The surface that the binder covered was mostly helical, with aromatic and aliphatic side chains lying among acidic ones, an arginine and a short connecting loop. It belonged to a DUF2508 domain-containing protein from a Clostridiales bacterium, and the binder was an antibody Fv. All structures and outcomes here were computed, not measured.

Target sequence: MIVNGNDEVIKDEGRIIIEEIEKIKVELDVARQNFDMATDSALIDCYIYEIFALNSKYQYFLKKAKNFGLIAEGFEDISVIA

Starting binder: VH: QVQLQESGPGLVKPSETLSLTCTVSGGSISDGDYRWGWIRQPPGKGLEWIGSIAASGPTLYNPSLKSRVTISVDTSKNQFSLKMNSMTAADTAVYYCARLALVESYSSGSSRGRYFDYWGQGTLVTVSS VL: QSALTQPPSVSGAPGQRVAISCTGSSANIGARVAVHWYQQLPRTAPKLLIYGNSKRASGVPDRFSGSQSGTSASLVITGLQPEDEADYFCQSLDFNLQKQVFGTGTKVTVL

Structure prediction before any mutation:
Amino acid sequence: MIVNGNDEVIKDEGRIIIEEIEKIKVELDVARQNFDMATDSALIDCYIYEIFALNSKYQYFLKKAKNFGLIAEGFEDISVIA
Amino acid sequence: QVQLQESGPGLVKPSETLSLTCTVSGGSISDGDYRWGWIRQPPGKGLEWIGSIAASGPTLYNPSLKSRVTISVDTSKNQFSLKMNSMTAADTAVYYCARLALVESYSSGSSRGRYFDYWGQGTLVTVSS
Amino acid sequence: QSALTQPPSVSGAPGQRVAISCTGSSANIGARVAVHWYQQLPRTAPKLLIYGNSKRASGVPDRFSGSQSGTSASLVITGLQPEDEADYFCQSLDFNLQKQVFGTGTKVTVL
């Protein structure tokens, strides 16, 4: 069963969340490369902080994705069967 | 050669602020190669990093303590300090200051990190009425 | 939950070999950050023993060695001496916890 309007907004929000997660993973990879390659000790410490910040942002969107994924998968399956 | 010595009160009342100072001798606290940190150890238990500071770059804090911890440096006295607000019995511990050095490696996939190469002798802080 | 887990105790007779594991995760040891080791003699401050996974600090005998593989590290003491009776801690950066983490500690007993 398809619910008009609200399902399209929910699916679009889920897509945006997944896109943010993938963007953050790319940024984490770049920050890690900078951490590995930097030669100045103060700059190395700054890259550690950047990785911390990106990881916090990643955890935030992972939590949003978990909450949203339950709506997209579990509710649709349950409502069809019930 | 580098020596660190903690100083401050050994007894703090609950809810009050701990203030500790670490005096550095045989080296300069302004040396850009090093960071200066605080670690604590409850009696009979393990080690917990509190935070670290340098002459330049960011001050780093243990996230679980950050809301009540301030680390600062006084270059004129070659000292750095710890303030920890809202002390409780769970904060009773030996407090150490230490210098952090950096492992450098240029090998692919090589490991980096800060380690504590010189430690103070530690000072016991008891939180009690 | 401890980010770096060590056995609570190990023991050996003088001259024997003991090994201390430090079990981490992909957020710390498995993230290619260095592991460091400290010796804490009774009622004293910790002392740097091994840094950068395997490098001995100045004055540390060559019977102490460190290694790292995957998400774990190991400290090995060969030719165990009575003065090696101490607590031993590993240490590494953890990107998820966003802090320096110490292992749970291992008491080495010389029989």

Residues were numbered sequentially along each chain, not by an antibody scheme. H: and L: mark the binder's heavy and light chains, and unprefixed residues are the target's. Each candidate was built on and compared with the reference, the best design up to that point.

## Candidate 1: L:L93E

In CDR-L3, L:Leu93 packed against Ile48 and Phe52. The complex bearing L:L93E was predicted to be far looser than that of the reference. No reliable pose emerged, probably because a carboxylate is costly to bury against two hydrophobic side chains.

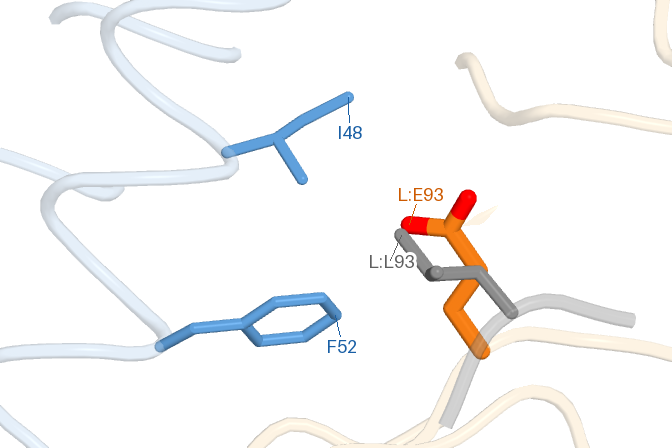
L:L93E beside Ile48 and Phe52, with the old side chain in gray, the new one in orange and target residues in blue. Only one of the repeated predictions is pictured each time, with dashes for its possible hydrogen bonds; the text follows the consensus of the predictions, so the two can differ.

## Candidate 2: H:R35S

H:Arg35, in CDR-H1, lay against Asp45 and formed a salt bridge with it. For predicted binding, H:R35S was beneficial, and the candidate became the reference. The serine hydrogen-bonded to Ser41 and Asp45, the H:Tyr34 backbone reached Ser41, and H:Ala54 packed on Ala42. A shorter side chain may have let the heavy chain settle closer, outweighing the lost salt bridge.

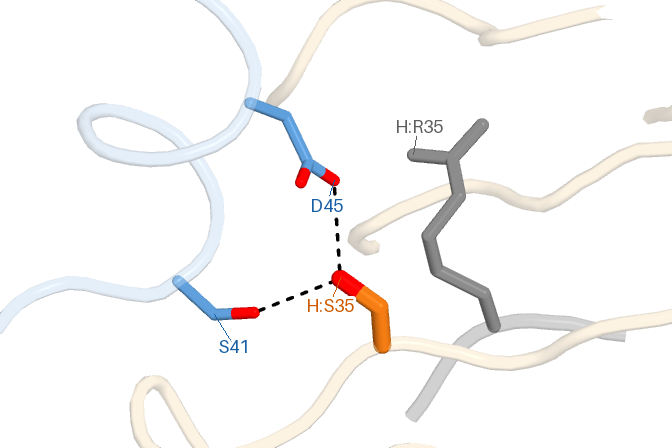
H:R35S with Ser41 and Asp45.

## Candidate 3: H:A54K and H:G57R

In CDR-H2, H:Ala54 rested on Ser41 and Ala42, while H:Gly57 grazed Ala42. With H:A54K and H:G57R, the prediction was for greatly weakened binding. The complex could not be modelled with confidence. Two long, charged side chains probably lacked room here, although either alone might have been responsible.

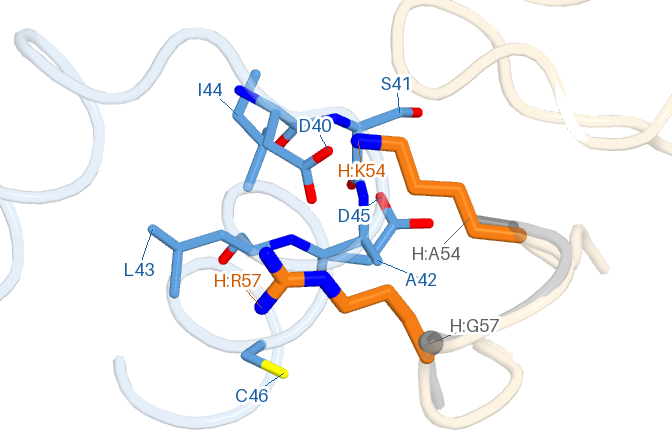
H:A54K and H:G57R laid onto the reference pose, near the stretch from Asp40 to Cys46.

## Candidate 4: H:G32L

H:Gly32, in CDR-H1, shared a backbone-to-backbone hydrogen bond with Ser41. The H:L32 variant, made by the edit H:G32L, was expected to form a looser complex than the reference. The leucine kept that bond and the loop added others, but H:Ser35 lost its bonds to Ser41. Leucine gained no packing, and replacing the flexible glycine may have strained the loop.

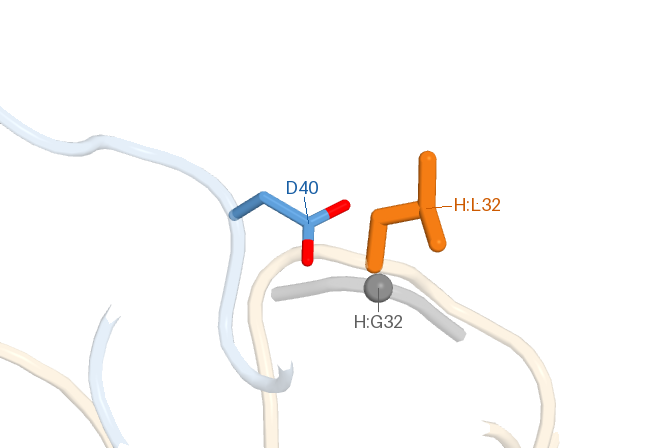
H:G32L near Asp40.

## Candidate 5: H:G32Y and L:G30Y

H:G32Y replaced the same glycine bonded to Ser41, and L:G30Y replaced a CDR-L1 glycine that brushed Ala82. Together they were very harmful to predicted binding. The pose shifted, and although L:Tyr30 hydrogen-bonded to Asp36, positions H:32, H:34 and H:35 all lost their bonds to Ser41. One or both rings may have pushed the binder out of register.

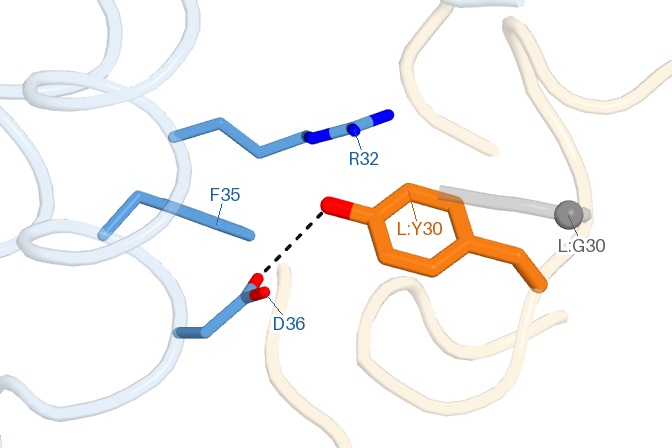
L:G30Y with Arg32, Phe35 and Asp36, the old binder laid onto the new pose.

## Candidate 6: L:V33L and L:K99A

L:Val33, in CDR-L1, had no steady contact, and L:Lys99, in CDR-L3, only skimmed Phe52. With L:V33L and L:K99A, computed binding improved, and both edits were carried forward. L:Leu33 packed on Phe35, L:Leu93 regained a contact with Ile48 lost in candidate 2, and L:Ala99 remained marginal. Leucine's longer reach toward the aromatic ring was a plausible cause, but neither edit was tested alone.

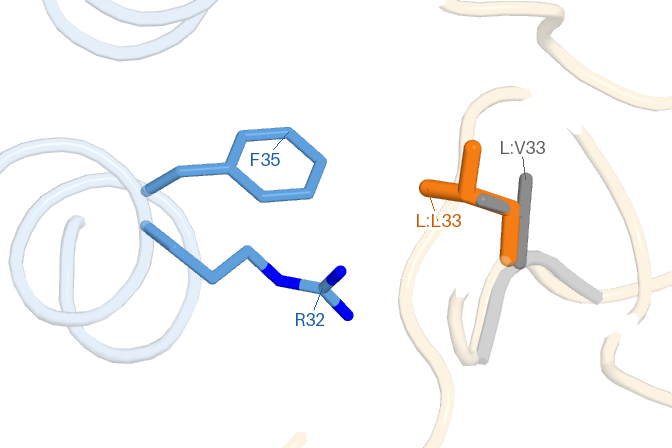
L:V33L with Arg32 and Phe35.

## Candidate 7: H:P58I and H:A101S

H:Pro58, in CDR-H2, packed on Asp45 and Cys46, whereas H:Ala101, in CDR-H3, had no lasting contact. The complex bearing H:P58I and H:A101S was modelled as looser than that of the reference. The isoleucine lay on Ala42 and Tyr49 instead, the serine found no partner, and CDR-H1 lost backbone bonds to Ser41. Proline's rigid ring may have helped hold the neighboring loops in place.

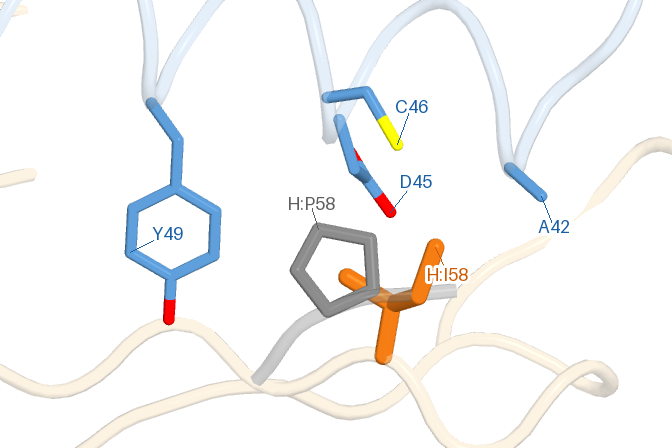
H:P58I with Ala42, Asp45, Cys46 and Tyr49.

## Candidate 8: H:L60Y and L:S26P

H:Leu60, in CDR-H2, lay across Asp45, Ile48 and Tyr49, and L:Ser26, in CDR-L1, grazed Ser79. H:L60Y with L:S26P was harmful to predicted binding. The proline packed on Ile78, but the tyrosine missed Ile48, and backbone bonds to Ser41 were lost. A flat ring perhaps fitted less well than branched leucine, though the proline could have shared the blame.

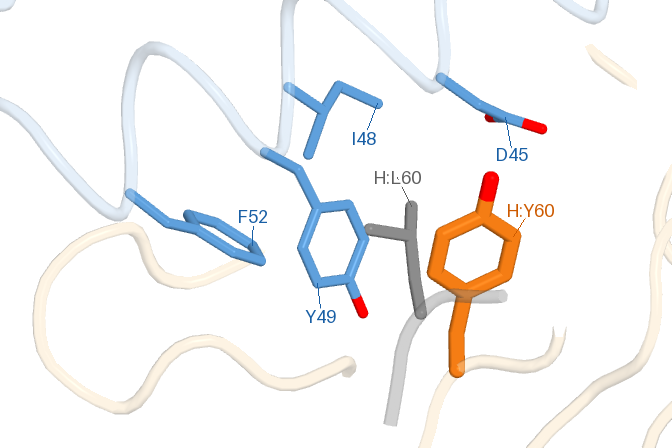
H:L60Y with Asp45, Ile48, Tyr49 and Phe52.

## Candidate 9: H:G32K and H:R112Y

H:Gly32 bonded to Ser41, while H:Arg112, in CDR-H3, packed on Phe35 and Asp36 and hydrogen-bonded to their backbones and that of Ala38. With H:G32K and H:R112Y, predicted binding fell far below that of the reference. No dependable pose was found. Tyrosine could hardly reproduce arginine's several bonds to backbone carbonyls, but the loss of the glycine may also have mattered.

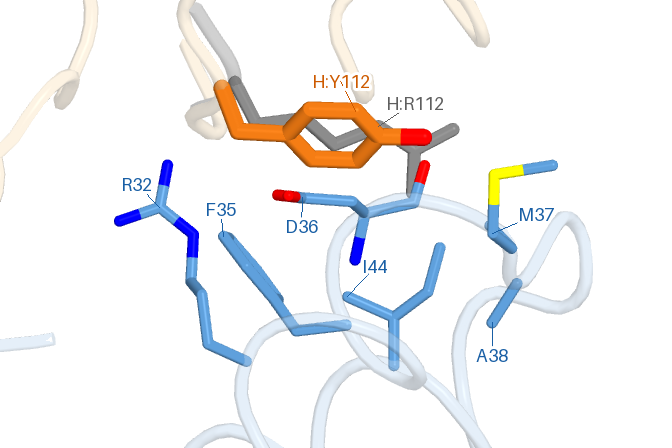
H:R112Y laid onto the reference pose, near Arg32, Phe35, Asp36, Met37, Ala38 and Ile44.

## Candidate 10: H:D33N and H:S56V

H:Asp33, in CDR-H1, lightly touched Thr39 and Ser41, and H:Ser56, in CDR-H2, brushed Ala42. The complex bearing H:D33N and H:S56V was expected to be looser than that of the reference. Both new residues stayed peripheral, yet H:Ser35 lost its bonds to Ser41 and Asp45, suggesting an indirect effect on the loops.

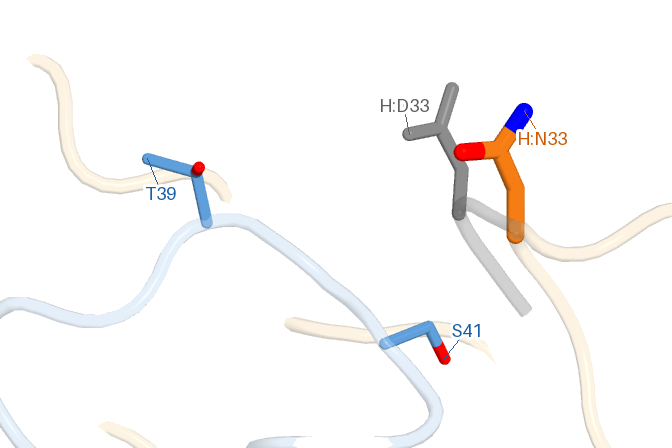
H:D33N with Thr39 and Ser41.

## Candidate 11: H:I53Y and L:D94I

H:Ile53, in CDR-H2, just reached Asp45, as L:Asp94, in CDR-L3, did Phe52. For computed binding, H:I53Y with L:D94I was detrimental. Neither new residue held a contact, and the pose moved, gaining packing elsewhere but losing backbone bonds to Ser41. The original residues may have supported the shapes of their loops.

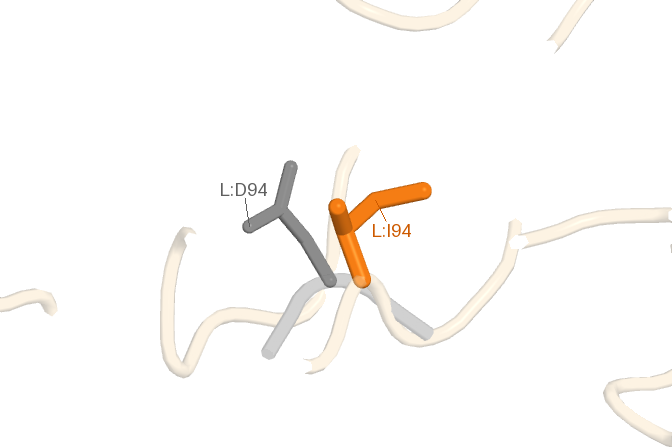
L:D94I, with no target residue close enough to be drawn.

## Candidate 12: H:S105Q

H:Ser105, in CDR-H3, made glancing contact with Asp36. With H:S105Q, predicted binding was essentially unchanged, and the reference stayed. The glutamine packed on Asp36, but a contact without a hydrogen bond may have been worth little between polar groups.

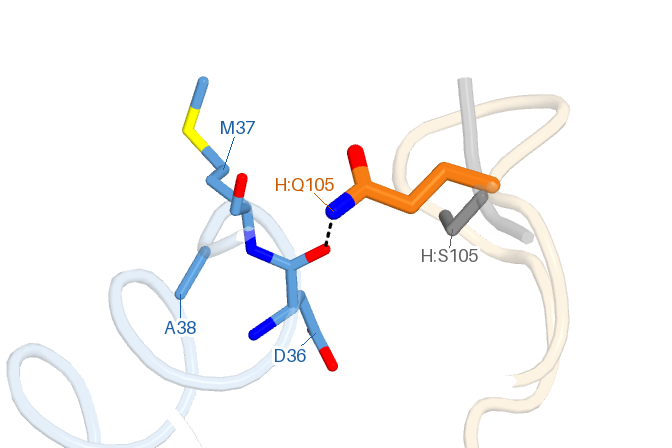
H:S105Q with Asp36, Met37 and Ala38.

## Candidate 13: H:T59R

H:Thr59, in CDR-H2, lay just within reach of Tyr49. The complex bearing H:T59R was predicted to be about as tight as that of the reference, which was retained. The arginine made no steady contact and probably faced solvent.

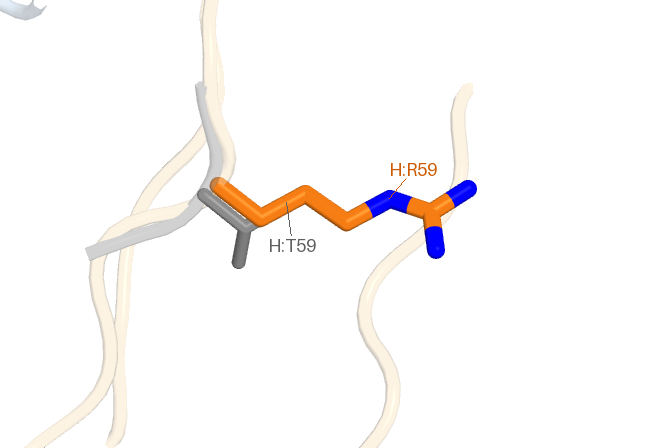
H:T59R, with no target residue near enough to appear.

## Candidate 14: L:R32G and L:Q100E

L:Arg32, in CDR-L1, formed a salt bridge with Asp36. It also packed on the target's Arg32 and bonded to it through the backbone, bringing like charges together. L:Gln100, in CDR-L3, had no steady contact. L:R32G with L:Q100E was beneficial to predicted binding, and the candidate became the reference.

The glycine only grazed Arg32, and the glutamate found no partner. H:Ser35 lost its bonds to the target, but H:Asp33 bonded to Ser41 through its backbone, H:Ala54 packed on Ser41, and H:Pro58 on Tyr49. Relief of repulsion may have outweighed the lost salt bridge, although the two edits were not separated.

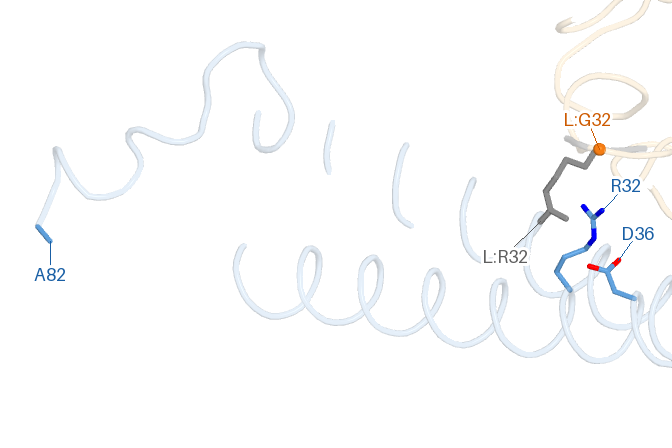
L:R32G with the target's Arg32, Asp36 and Ala82.

## Candidate 15: H:S35V and H:A54V

H:Ser35 now only brushed Ser41 and Asp45, while H:Ala54 packed on Ser41 and Ala42. With H:S35V and H:A54V, modelled binding weakened relative to the reference. H:Val35 remained marginal, H:Val54 kept only Ala42, and H:Tyr34 lost its bond to Ser41. Despite gains elsewhere, L:Leu93 also left Phe35 and Ile48. Branched side chains may have been too bulky at one or both positions.

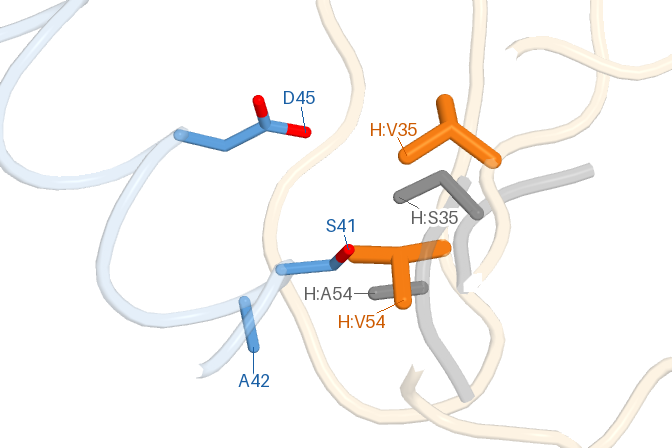
H:S35V and H:A54V with Ser41, Ala42 and Asp45.

## Candidate 16: H:S56M and L:N96I

H:Ser56 grazed Ala42, and L:Asn96, in CDR-L3, hydrogen-bonded to Asn55. The complex bearing H:S56M and L:N96I was predicted to be looser than that of the reference. The methionine added no packing, and the isoleucine merely skimmed Asn55 and Gln59. H:Ser35 recovered its bonds, but the gains at H:Asp33, H:Ala54 and H:Pro58 disappeared. Losing the polar partner of Asn55 probably contributed.

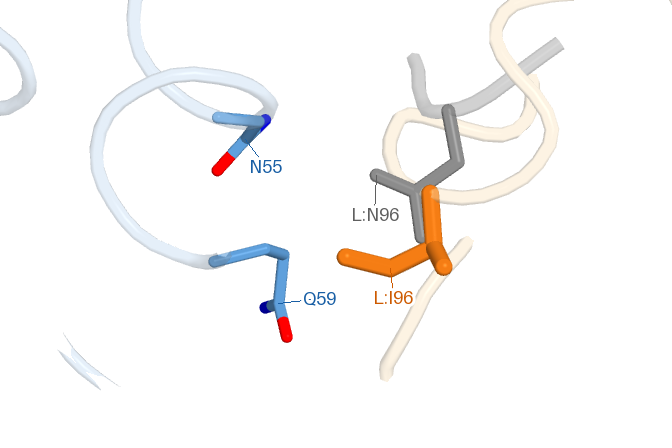
L:N96I with Asn55 and Gln59.

## The final design

Candidate 14 was the best overall, carrying H:R35S, L:R32G, L:V33L, L:K99A and L:Q100E. Its interface was modelled with confidence, and its predicted binding was far better than that of the starting binder.

Final sequence: VH: QVQLQESGPGLVKPSETLSLTCTVSGGSISDGDYSWGWIRQPPGKGLEWIGSIAASGPTLYNPSLKSRVTISVDTSKNQFSLKMNSMTAADTAVYYCARLALVESYSSGSSRGRYFDYWGQGTLVTVSS VL: QSALTQPPSVSGAPGQRVAISCTGSSANIGAGLAVHWYQQLPRTAPKLLIYGNSKRASGVPDRFSGSQSGTSASLVITGLQPEDEADYFCQSLDFNLQAEVFGTGTKVTVL

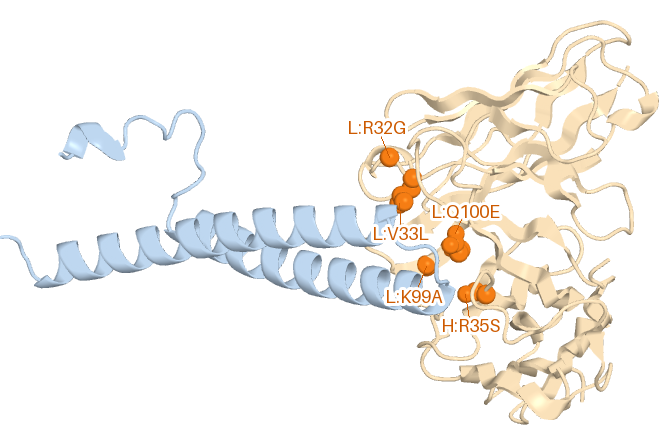
The final complex, with the target in pale blue, the binder in pale orange and side chains that differ from the start as orange spheres.

The predictions favored hydrophobic side chains over Phe35, Ile48, Tyr49, Ile51 and Phe52, supplied by L:Leu33, L:Leu93, L:Phe95, H:Pro58 and H:Leu60, with L:Gln98 also packing there. Near Ser41 and Ala42, they favored small residues: glycine at H:32, serine at H:35 and alanine at H:54, alongside backbone bonds from CDR-H1 to Ser41. The polar anchors were H:Arg112 at the backbone of Asp36 and Ala38, H:Arg114 in a salt bridge with Asp45, and L:Asn96 at Asn55.

The predictions disfavored an acid at L:93, bulk around Ser41 and Ala42, and probably a positive charge beside the target's Arg32. Many of these preferences came from paired edits and remained tentative. Throughout, the modelled fit of the whole interface appeared to matter more than any one added contact or salt bridge.